Side-chain substitutions in a minibinder against PxpB

The binder covered a largely nonpolar surface of bacterial 5-oxoprolinase subunit PxpB, where loops rich in aromatic residues and proline lie beside a stretch of beta strands. It was a 69-residue minibinder that met this surface with an N-terminal loop and two helices. Every structure and binding outcome described here was computed, and none was measured in an experiment.

Target sequence: MLIPKQINEGFSIYSLCEYALTVSFGETISDHASYRINRLRKLLEQQPFTGFRSAVPAYTSLSAFFDPIEVHQSTLIGHSCFEKVSNYITDLESTPHKGTEQNNREITIPVCYEGDFGPDLNEVAAVHHMDVQEVIHLHTEAIYNVHMIGFVPGFAYLGGLPKALATPRKKSPRVQIPSGSIGIAGVQTGIYSLDTPGGWQIIGRTPLVMFDAQRKAPSLLSSGDRVTFERISAEEFEFHAKRSKP

Starting binder sequence: YQHIFSFDPYTGDNHFKGFAELVKHEFEAVSEDDREMIIMELESIKNYFLKYDKKLAKKFEKVIKELLQ

Folding the sequences together gives this model.
């Protein structure tokens, strides 16, 4: 099947459909790809082309959504909507830009690692020949970056997990993981936003509401946020949980 | 990893169609185990929105049905 595609140095662009295209930065998840994706997203939001609607990041790509009628009728250079938008994006990527600043909010997430809040914590510790306190220490000392929020609304995927804690997914996923659960999967850590099935190794849980459909900004975290975890007791967890109820 | 991307449920109907196409594209590109996980995650999202936005929940239900064809 022939799909419109443009290959550039360090990225390619292909048509997703008549009102969307995808900018791919490769096949490998990396801090470099995450940086380029977030940078391009911010540039498009700051300097939108005629017809631009939104940009949706993924692990290795950014998809741009637009109104094809407005793009067609625009003065953008190109013979098609795909070509017009591709040329605009290519020009943005190749031009130096002042003030393309990362949103470096720093957010501390309280986490209870006790008992049933972290049902896989003992296993993670045992696999790495650590005691539980060492796992918690390493997990809380690291500074994490939100690489992206996944398609489960508000689910934060974090980079920066110490290699010593890297643990494969569970072979048999849990039927239901409580929202707020902190997990490890391979070299990633993250925070479950909804009650979902899942195979991540669960080492703790936050009382914070990661996604609330009724909140003005429904997702608590955003790509580019810096995150640290702070250990709390089960009593502190319950105190925070009561304050977070609507 | 690259089969997982962001979604903002309040970006409008055109963005949901683009989201659904992204999901379909990734579903076809990934392993059978990852396909099963995608379905389970979509079901959980649908169930969440049944409480808050039944129209959006129905849109997710439609996506799930299309993937399982």
């Amino acid at each position: 099947m022939l799909i419109p595609k443009q290959i550039n140095e360090g990225f390619s662009i292909y048509s997703l459909c008549e009102y969307a295209l995808t900018v791919s930065f490769g096949e490998t998840i990396s801090d470099h790809a995450s940086y380029r994706i977030n940078r391009l997203r911010k540039l498009l939001e700051q300097q939108p082309f005629t017809g631009f609607r939104s940009a949706v990041p993924a692990y290795t790509s950014l998809s741009a959504f637009f109104d094809p009628i407005e793009v067609h009728q625009s003065t953008l250079i190109g013979h098609s909507c795909f070509e017009k938008v591709s040329n605009y994006i290519t020009d943005l990527e190749s031009t130096p830009h002042k003030g393309t600043e990362q949103n470096n909010r720093e957010i501390t997430i309280p986490v209870c690692y006790e008992g049933d809040f972290g049902p896989d914590l003992n296993e993670v510790a045992a696999v790495h020949h650590m005691d539980v306190q060492e796992v918690i220490h390493l997990h809380t000392e690291a500074i994490y970056n939100v690489h992206m929020i996944g398609f489960v609304p508000g689910f934060a995927y974090l980079g920066g997990l110490p290699k010593a804690l890297a643990t494969p997914r569970k072979k048999s996923p849990r039927v239901q993981i409580p929202s707020g659960s902190i997990g490890i999967a391979g070299v990633q850590t993250g925070i479950y936003s909804l009650d979902t099935p899942g195979g991540w190794q669960i080492i703790g849980r936050t009382p914070l509401v990661m996604f609330d459909a009724q909140r003005k900004a429904p997702s608590l975290l955003s790509s580019g946020d810096r995150v640290t975890f702070e250990r709390i007791s089960a009593e502190e967890f319950e105190f925070h949980a009561k304050r977070s109820k609507p | 990893y690259q089969h997982i991307f962001s979604f903002d449920p309040y970006t409008g109907d055109n963005h949901f169609k683009g989201f659904a196409e992204l999901v379909k594209h990734e579903f076809e590109a990934v392993s059978e185990d990852d396909r099963e996980m995608i379905i389970m995650e979509l079901e959980s999202i649908k169930n969440y929105f049944l409480k808050y936005d039944k129209k959006l929940a129905k849109k997710f239900e439609k996506v799930i049905k299309e993937l399982l064809q």

Each design was made from the parent sequence, meaning the best design up to that point, and was compared with it.

Changing isoleucine 4 to asparagine and phenylalanine 5 to valine made the modelled interaction stronger. In the binder's loop, Asn4 traded packing against target Met148 and Tyr157 for a hydrogen bond to the backbone of target Tyr59. Val5 gave up the ring's contacts with target Ala58 and Phe151 but kept the backbone hydrogen bond to Phe151. Binder Tyr1, His3 and Ser6 gained contacts, suggesting a better seated loop. Both substitutions were carried forward, their separate effects unknown.

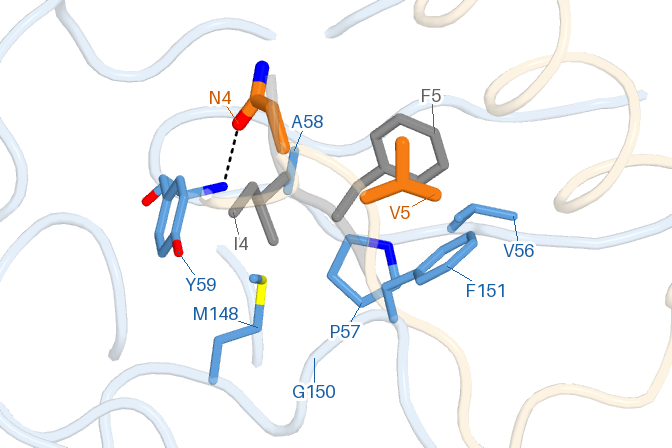
Isoleucine 4 to asparagine and phenylalanine 5 to valine near target Tyr59, Met148 and Phe151, with old side chains gray, new ones orange and target residues blue. These views use one predicted model apiece and draw its polar contacts as dashes; the text follows the consensus of the predictions, so the two can differ.

Glutamate 41 to threonine, in the second helix, left the modelled interaction about the same. Glutamate had rested against target Pro197, whereas threonine lay against target Phe151, apparently an even exchange. The parent sequence was retained.

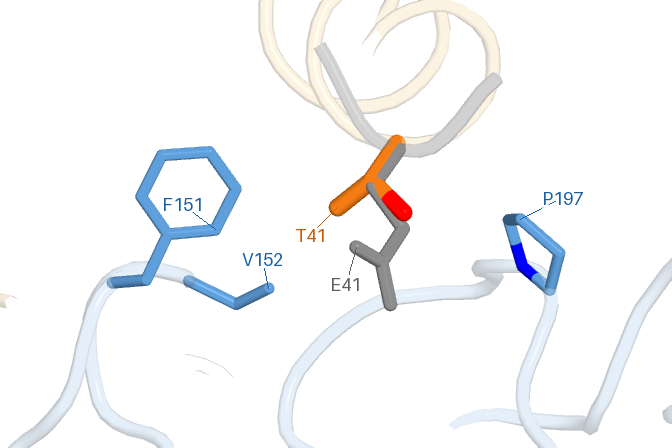
Glutamate 41 to threonine beside target Phe151, Val152 and Pro197.

Tyrosine 48 to tryptophan gave a much poorer predicted binder. Either ring reached from the second helix to target Leu194, Phe211 and Ala213, but only tyrosine hydrogen-bonded to the Ala213 backbone. The bulkier indole probably could not put a donor where the hydroxyl had been.

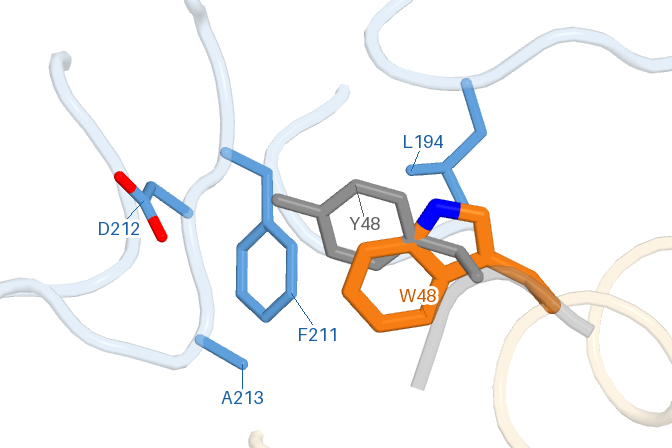
Tyrosine 48 to tryptophan beside target Leu194, Phe211 and Ala213.

With phenylalanine 49 changed to valine, the modelled interaction became much weaker. The ring had lain against target Pro153 and Phe211, while valine made no lasting contact and the binder shifted. Valine was probably too short to anchor the second helix on this nonpolar patch.

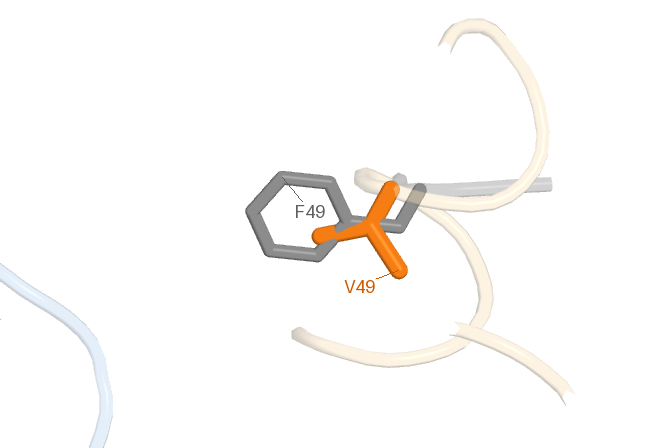
Phenylalanine 49 to valine, with the old binder laid onto the new pose.

The design combining histidine 15 to arginine with glycine 18 to phenylalanine was a far poorer predicted binder. In the first helix, Arg15 lost histidine's faint contact with target Ser54. Phe18 pressed on target Tyr19 and Phe65, where glycine had only grazed target Val56 and Phe65. Binder Ser6 lost its packing and its backbone hydrogen bond with target Pro57, so the added bulk may have unseated the loop.

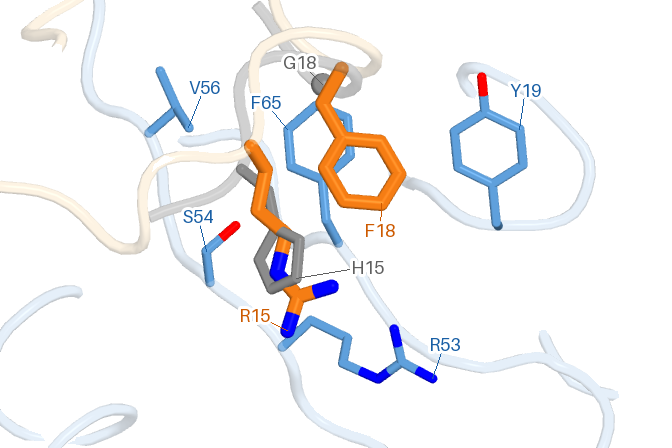
Histidine 15 to arginine and glycine 18 to phenylalanine near target Tyr19, Ser54 and Phe65.

Glutamine 2 to histidine, together with phenylalanine 7 to valine, weakened the modelled interaction greatly. His2 kept neither glutamine's packing on target Tyr59 nor its hydrogen bond to target Gln188. Phe7 had covered target Phe151 and Pro153 and paired its backbone with target Gly150, whereas Val7 merely brushed target Val56. The binder shifted, and either loop substitution could have been responsible.

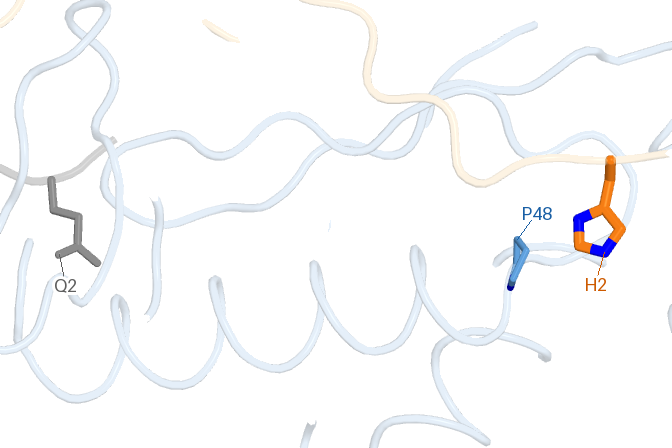
Glutamine 2 to histidine near target Pro48, with the old binder laid onto the new pose.

Phenylalanine 7 to tyrosine and leucine 42 to tryptophan produced a poorer predicted binder. Tyr7 held on to target Gly150 and Pro153 but no longer packed against target Phe151, which Trp42 touched from the second helix as leucine had. The larger side chains may have crowded the space around that target ring.

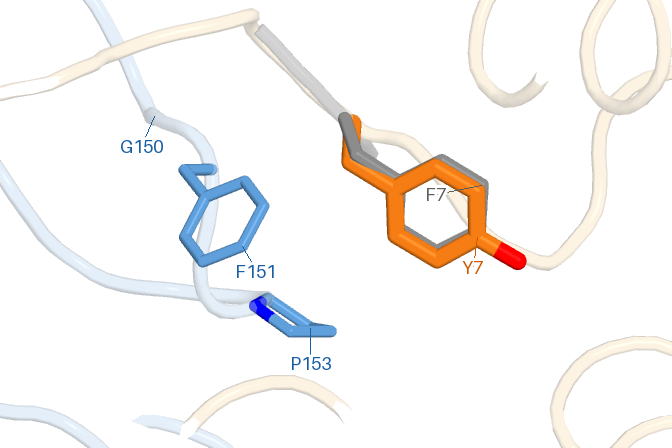
Phenylalanine 7 to tyrosine beside target Gly150, Phe151 and Pro153.

After glycine 18 to proline and glutamate 41 to aspartate, the modelled interaction got weaker. Pro18 made fuller contact with target Phe65, and Asp41 lay against target Phe151 and Val152 instead of Pro197. Proline can strain a helix, and a short carboxylate is costly to bury against nonpolar groups, so either might explain the loss.

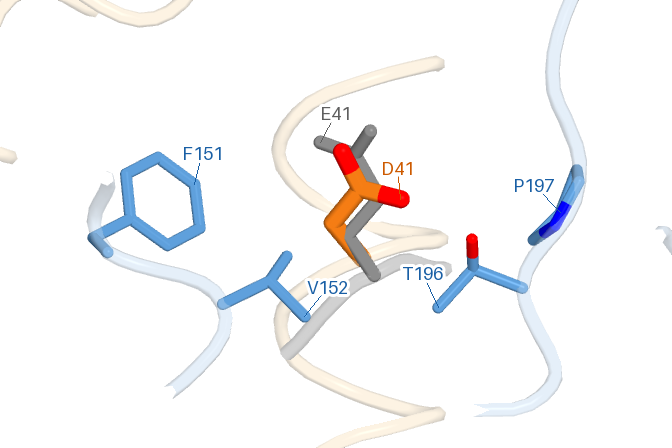
Glutamate 41 to aspartate among target Phe151, Val152, Thr196 and Pro197.

Pairing glutamine 2 to leucine with leucine 42 to tryptophan gave a much poorer predicted binder. Leu2 lost glutamine's contacts with target Tyr59 and Gln188, and Trp42 stayed on target Phe151 while binder Phe7 left it. As in the His2 design, binder Asn4 lost its hydrogen bond to target Tyr59. Glutamine may therefore help organize the loop, although it was never changed alone.

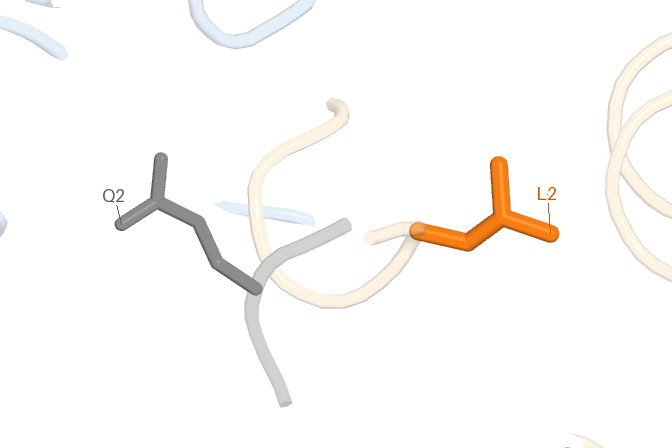
Glutamine 2 to leucine, with the old binder laid onto the new pose.

Phenylalanine 49 to isoleucine and tyrosine 52 to aspartate made the modelled interaction far weaker. Ile49 touched target Pro153 and Leu194 but missed Phe211, and Asp52 lost tyrosine's packing against target Ala213 and Gln214. The binder adopted a different pose, plausibly because this end of the second helix had lost both rings.

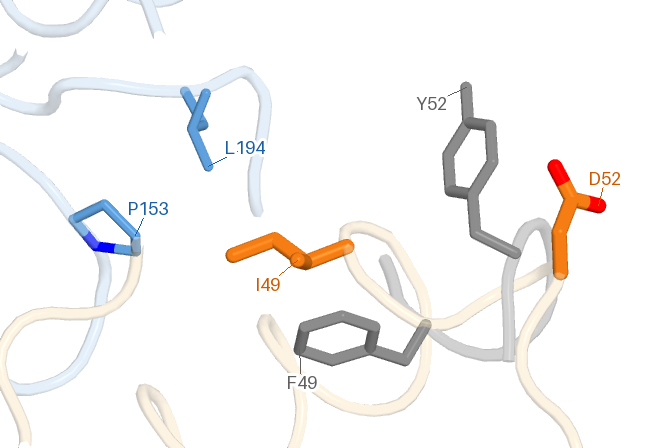
Phenylalanine 49 to isoleucine and tyrosine 52 to aspartate near target Pro153 and Leu194, with the old binder laid onto the new pose.

The design carrying isoleucine 45 to histidine was a much poorer predicted binder. Histidine still met target Phe151, Val152 and Pro153 and added a hydrogen bond to the Phe151 backbone. Along the same helix, however, binder Met37 and Ser44 lost contact with target Pro197 and Thr196, respectively. The new bond apparently did not repay placing a polar ring in a nonpolar site.

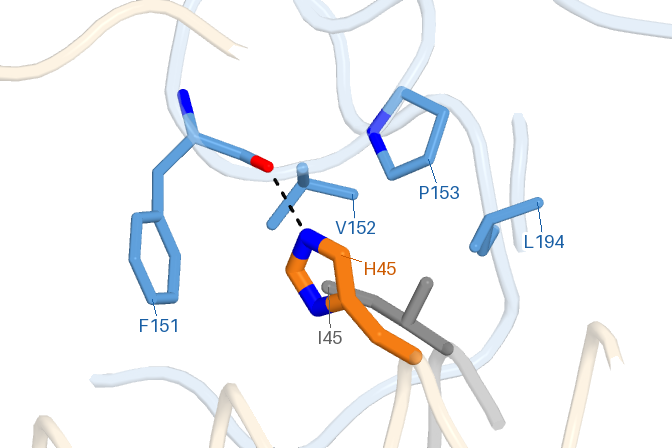
Isoleucine 45 to histidine beside target Phe151, Val152 and Pro153.

Histidine 3 to tryptophan with tyrosine 48 to leucine yielded a far poorer predicted binder. In the parent sequence, His3 had rested on target Phe151, and Tyr48 had both packed and hydrogen-bonded at target Ala213. The variant could not be placed reliably, so it offered no contacts to explain the result.

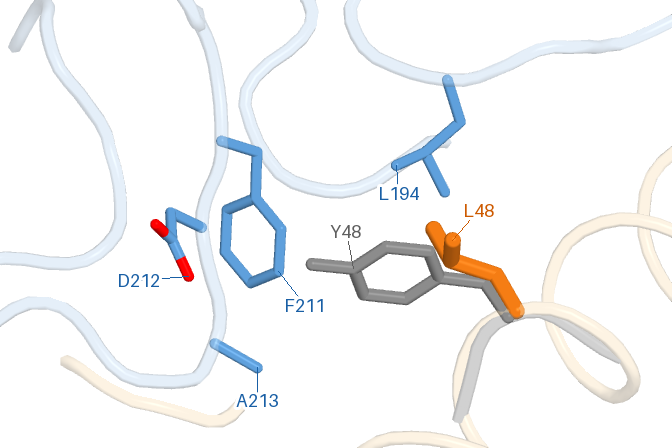
Tyrosine 48 to leucine near target Leu194, Phe211 and Ala213, with the variant laid onto the earlier design's pose.

When histidine 3 was changed to proline, the modelled interaction got stronger. Proline kept the contact with target Phe151, which binder Val5 now joined. Binder Gln2 left target Tyr59 to pack against target Phe155 and hydrogen-bond to target Tyr157, while binder Tyr1 lost its backbone hydrogen bond to target Arg169. Proline restricts the backbone and may have favored a loop shape suited to this surface. This design became the parent sequence.

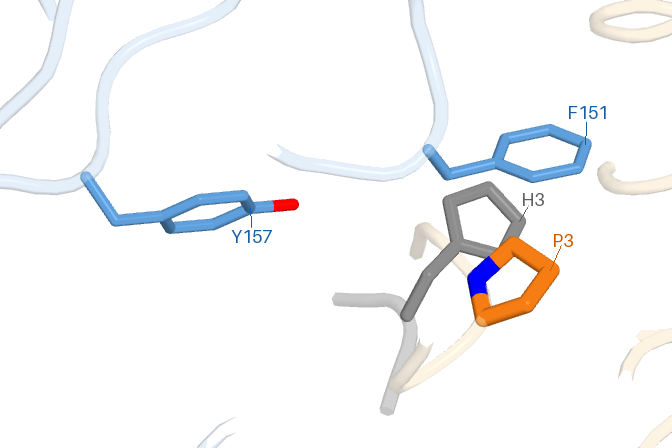
Histidine 3 to proline beside target Phe151 and Tyr157.

Phenylalanine 19 to tyrosine and tyrosine 52 to glutamate gave a comparable predicted binder. In the first helix, binder Tyr19 stayed against target Phe151 and added a hydrogen bond to its backbone. Glu52 kept contact with target Ala213 and hydrogen-bonded to target Gln214, but lay near the like charge of target Asp212. Gains and costs may have cancelled, and neither substitution was kept.

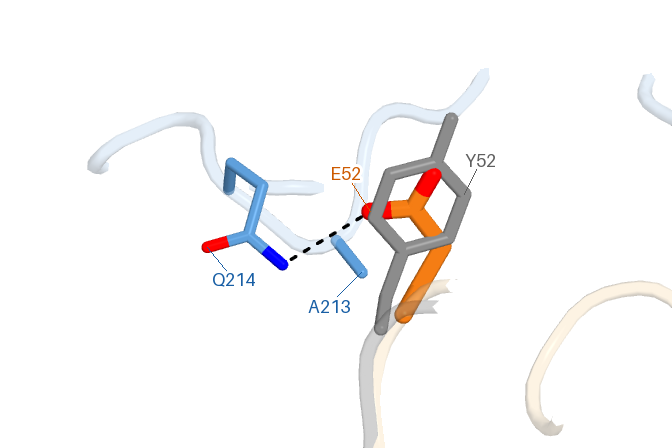
Tyrosine 52 to glutamate beside target Ala213 and Gln214.

Threonine 11 to lysine with glutamate 41 to threonine made a better predicted binder. In the loop, Thr11 had made no stable contact, whereas lysine formed a salt bridge with target Glu45, despite the nearby positive charge of target Arg41. Binder Thr41 stayed on target Phe151 and exchanged target Pro197 for Thr196. Because that substitution alone had been neutral in an earlier parent sequence, lysine was the likelier contributor, though it was not tested separately. Both were carried forward.

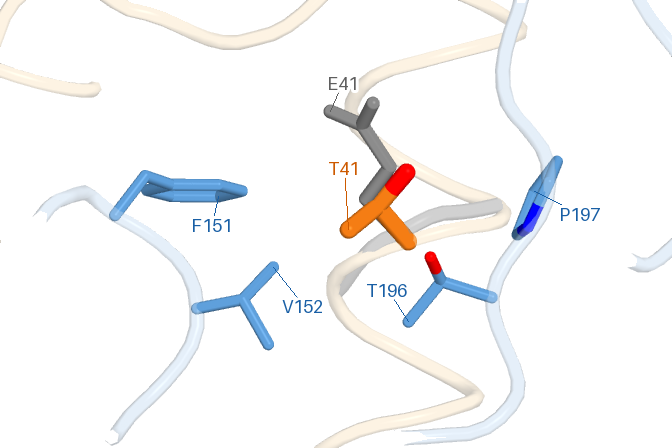
Glutamate 41 to threonine among target Phe151, Val152, Thr196 and Pro197.

Serine 6 to tyrosine weakened the modelled interaction. Tyrosine kept the backbone pairing with target Pro57 and packed against target Pro57, Met148 and Ile149, but lost serine's hydrogen bond to the Ile149 backbone. Binder Phe7 also lost its backbone bond to target Gly150. A small hydroxyl side chain seemed to fit better where the two backbones ran close together.

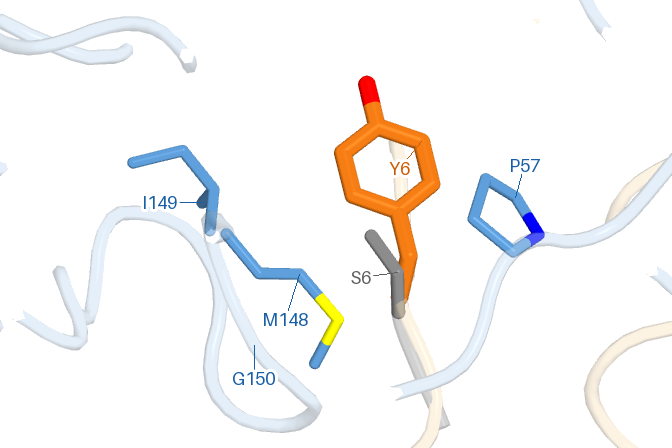
Serine 6 to tyrosine beside target Pro57, Met148, Ile149 and Gly150.

Lysine 11 to tyrosine and glutamate 21 to aspartate resulted in a poorer predicted binder. Tyr11 only skimmed target Arg41 and Glu45, and the salt bridge was gone. In the first helix, Asp21 kept the hydrogen bond to target Tyr19 but lost glutamate's packing against that ring and target Phe65. Both lost charge and lost reach may have mattered.

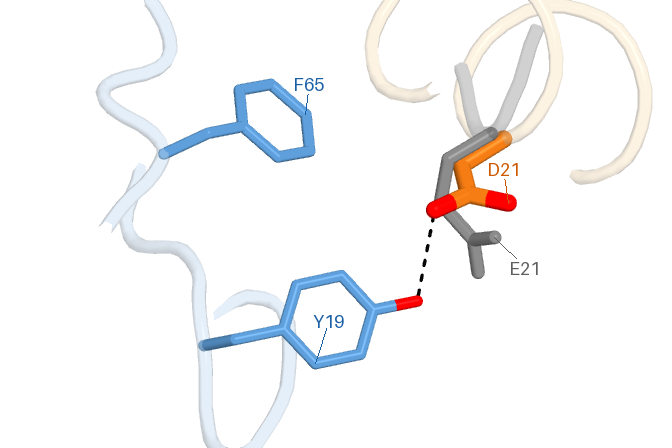
Glutamate 21 to aspartate beside target Tyr19 and Phe65.

With tyrosine 1 to glutamine and tyrosine 48 to serine, the modelled interaction became weaker. Gln1 scarcely reached target Arg169, against which the ring had lain. Ser48 still touched target Leu194 but lost target Phe211 and Ala213, including the backbone hydrogen bond. A new bond from binder Ser44 to the backbone of target Asp195 apparently did not compensate.

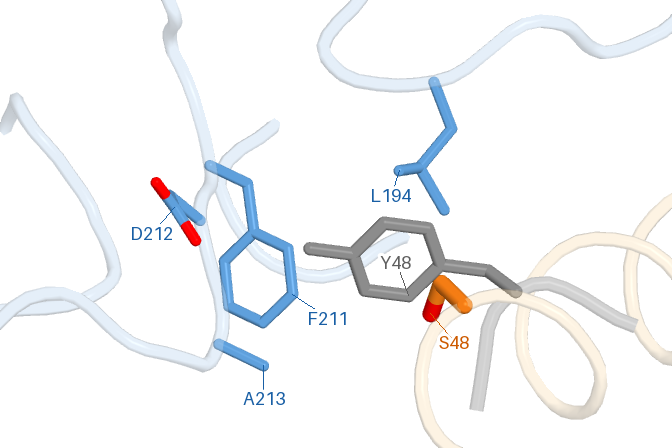
Tyrosine 48 to serine beside target Leu194, Phe211 and Ala213.

The best design overall combined histidine 3 to proline, isoleucine 4 to asparagine, phenylalanine 5 to valine, threonine 11 to lysine and glutamate 41 to threonine. It was a far better predicted binder than the starting sequence, and its interface was modelled with confidence.

Final binder sequence: YQPNVSFDPYKGDNHFKGFAELVKHEFEAVSEDDREMIIMTLESIKNYFLKYDKKLAKKFEKVIKELLQ

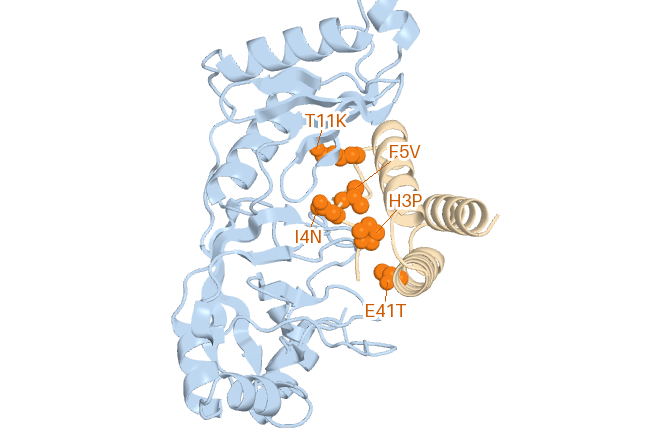
The whole final complex, with the target pale blue, the binder pale orange and the side chains that differ from the start as orange spheres.

Against this target, the predictions favored a binder loop that hydrogen-bonded to the target backbone at Pro57, Tyr59 and Ile149 through Phe151. That loop did best with rigid proline at position 3, asparagine and valine together at 4 and 5, and small, polar serine at 6. Paired substitutions gave more tentative support to binder Gln2 and Phe7, to a lysine at 11 reaching target Glu45, and to a glutamate at 21 long enough to lie across target Tyr19 and Phe65.

In the binder's second helix, the predictions favored nonpolar Ile45 against target Val152 and Pro153, aromatic Phe49 against target Pro153 and Phe211, and Tyr48 for both its packing and its hydrogen bond to the backbone of target Ala213. Binder position 41 accepted glutamate or threonine, and position 52 tolerated glutamate in one pairing. The predictions argued against shrinking the rings at binder positions 48 and 49, putting a polar ring at 45, or adding bulk at 6 or 48, and less certainly at 18 and 42. An extra contact tended not to help when it came at the expense of neighboring packing or backbone hydrogen bonds.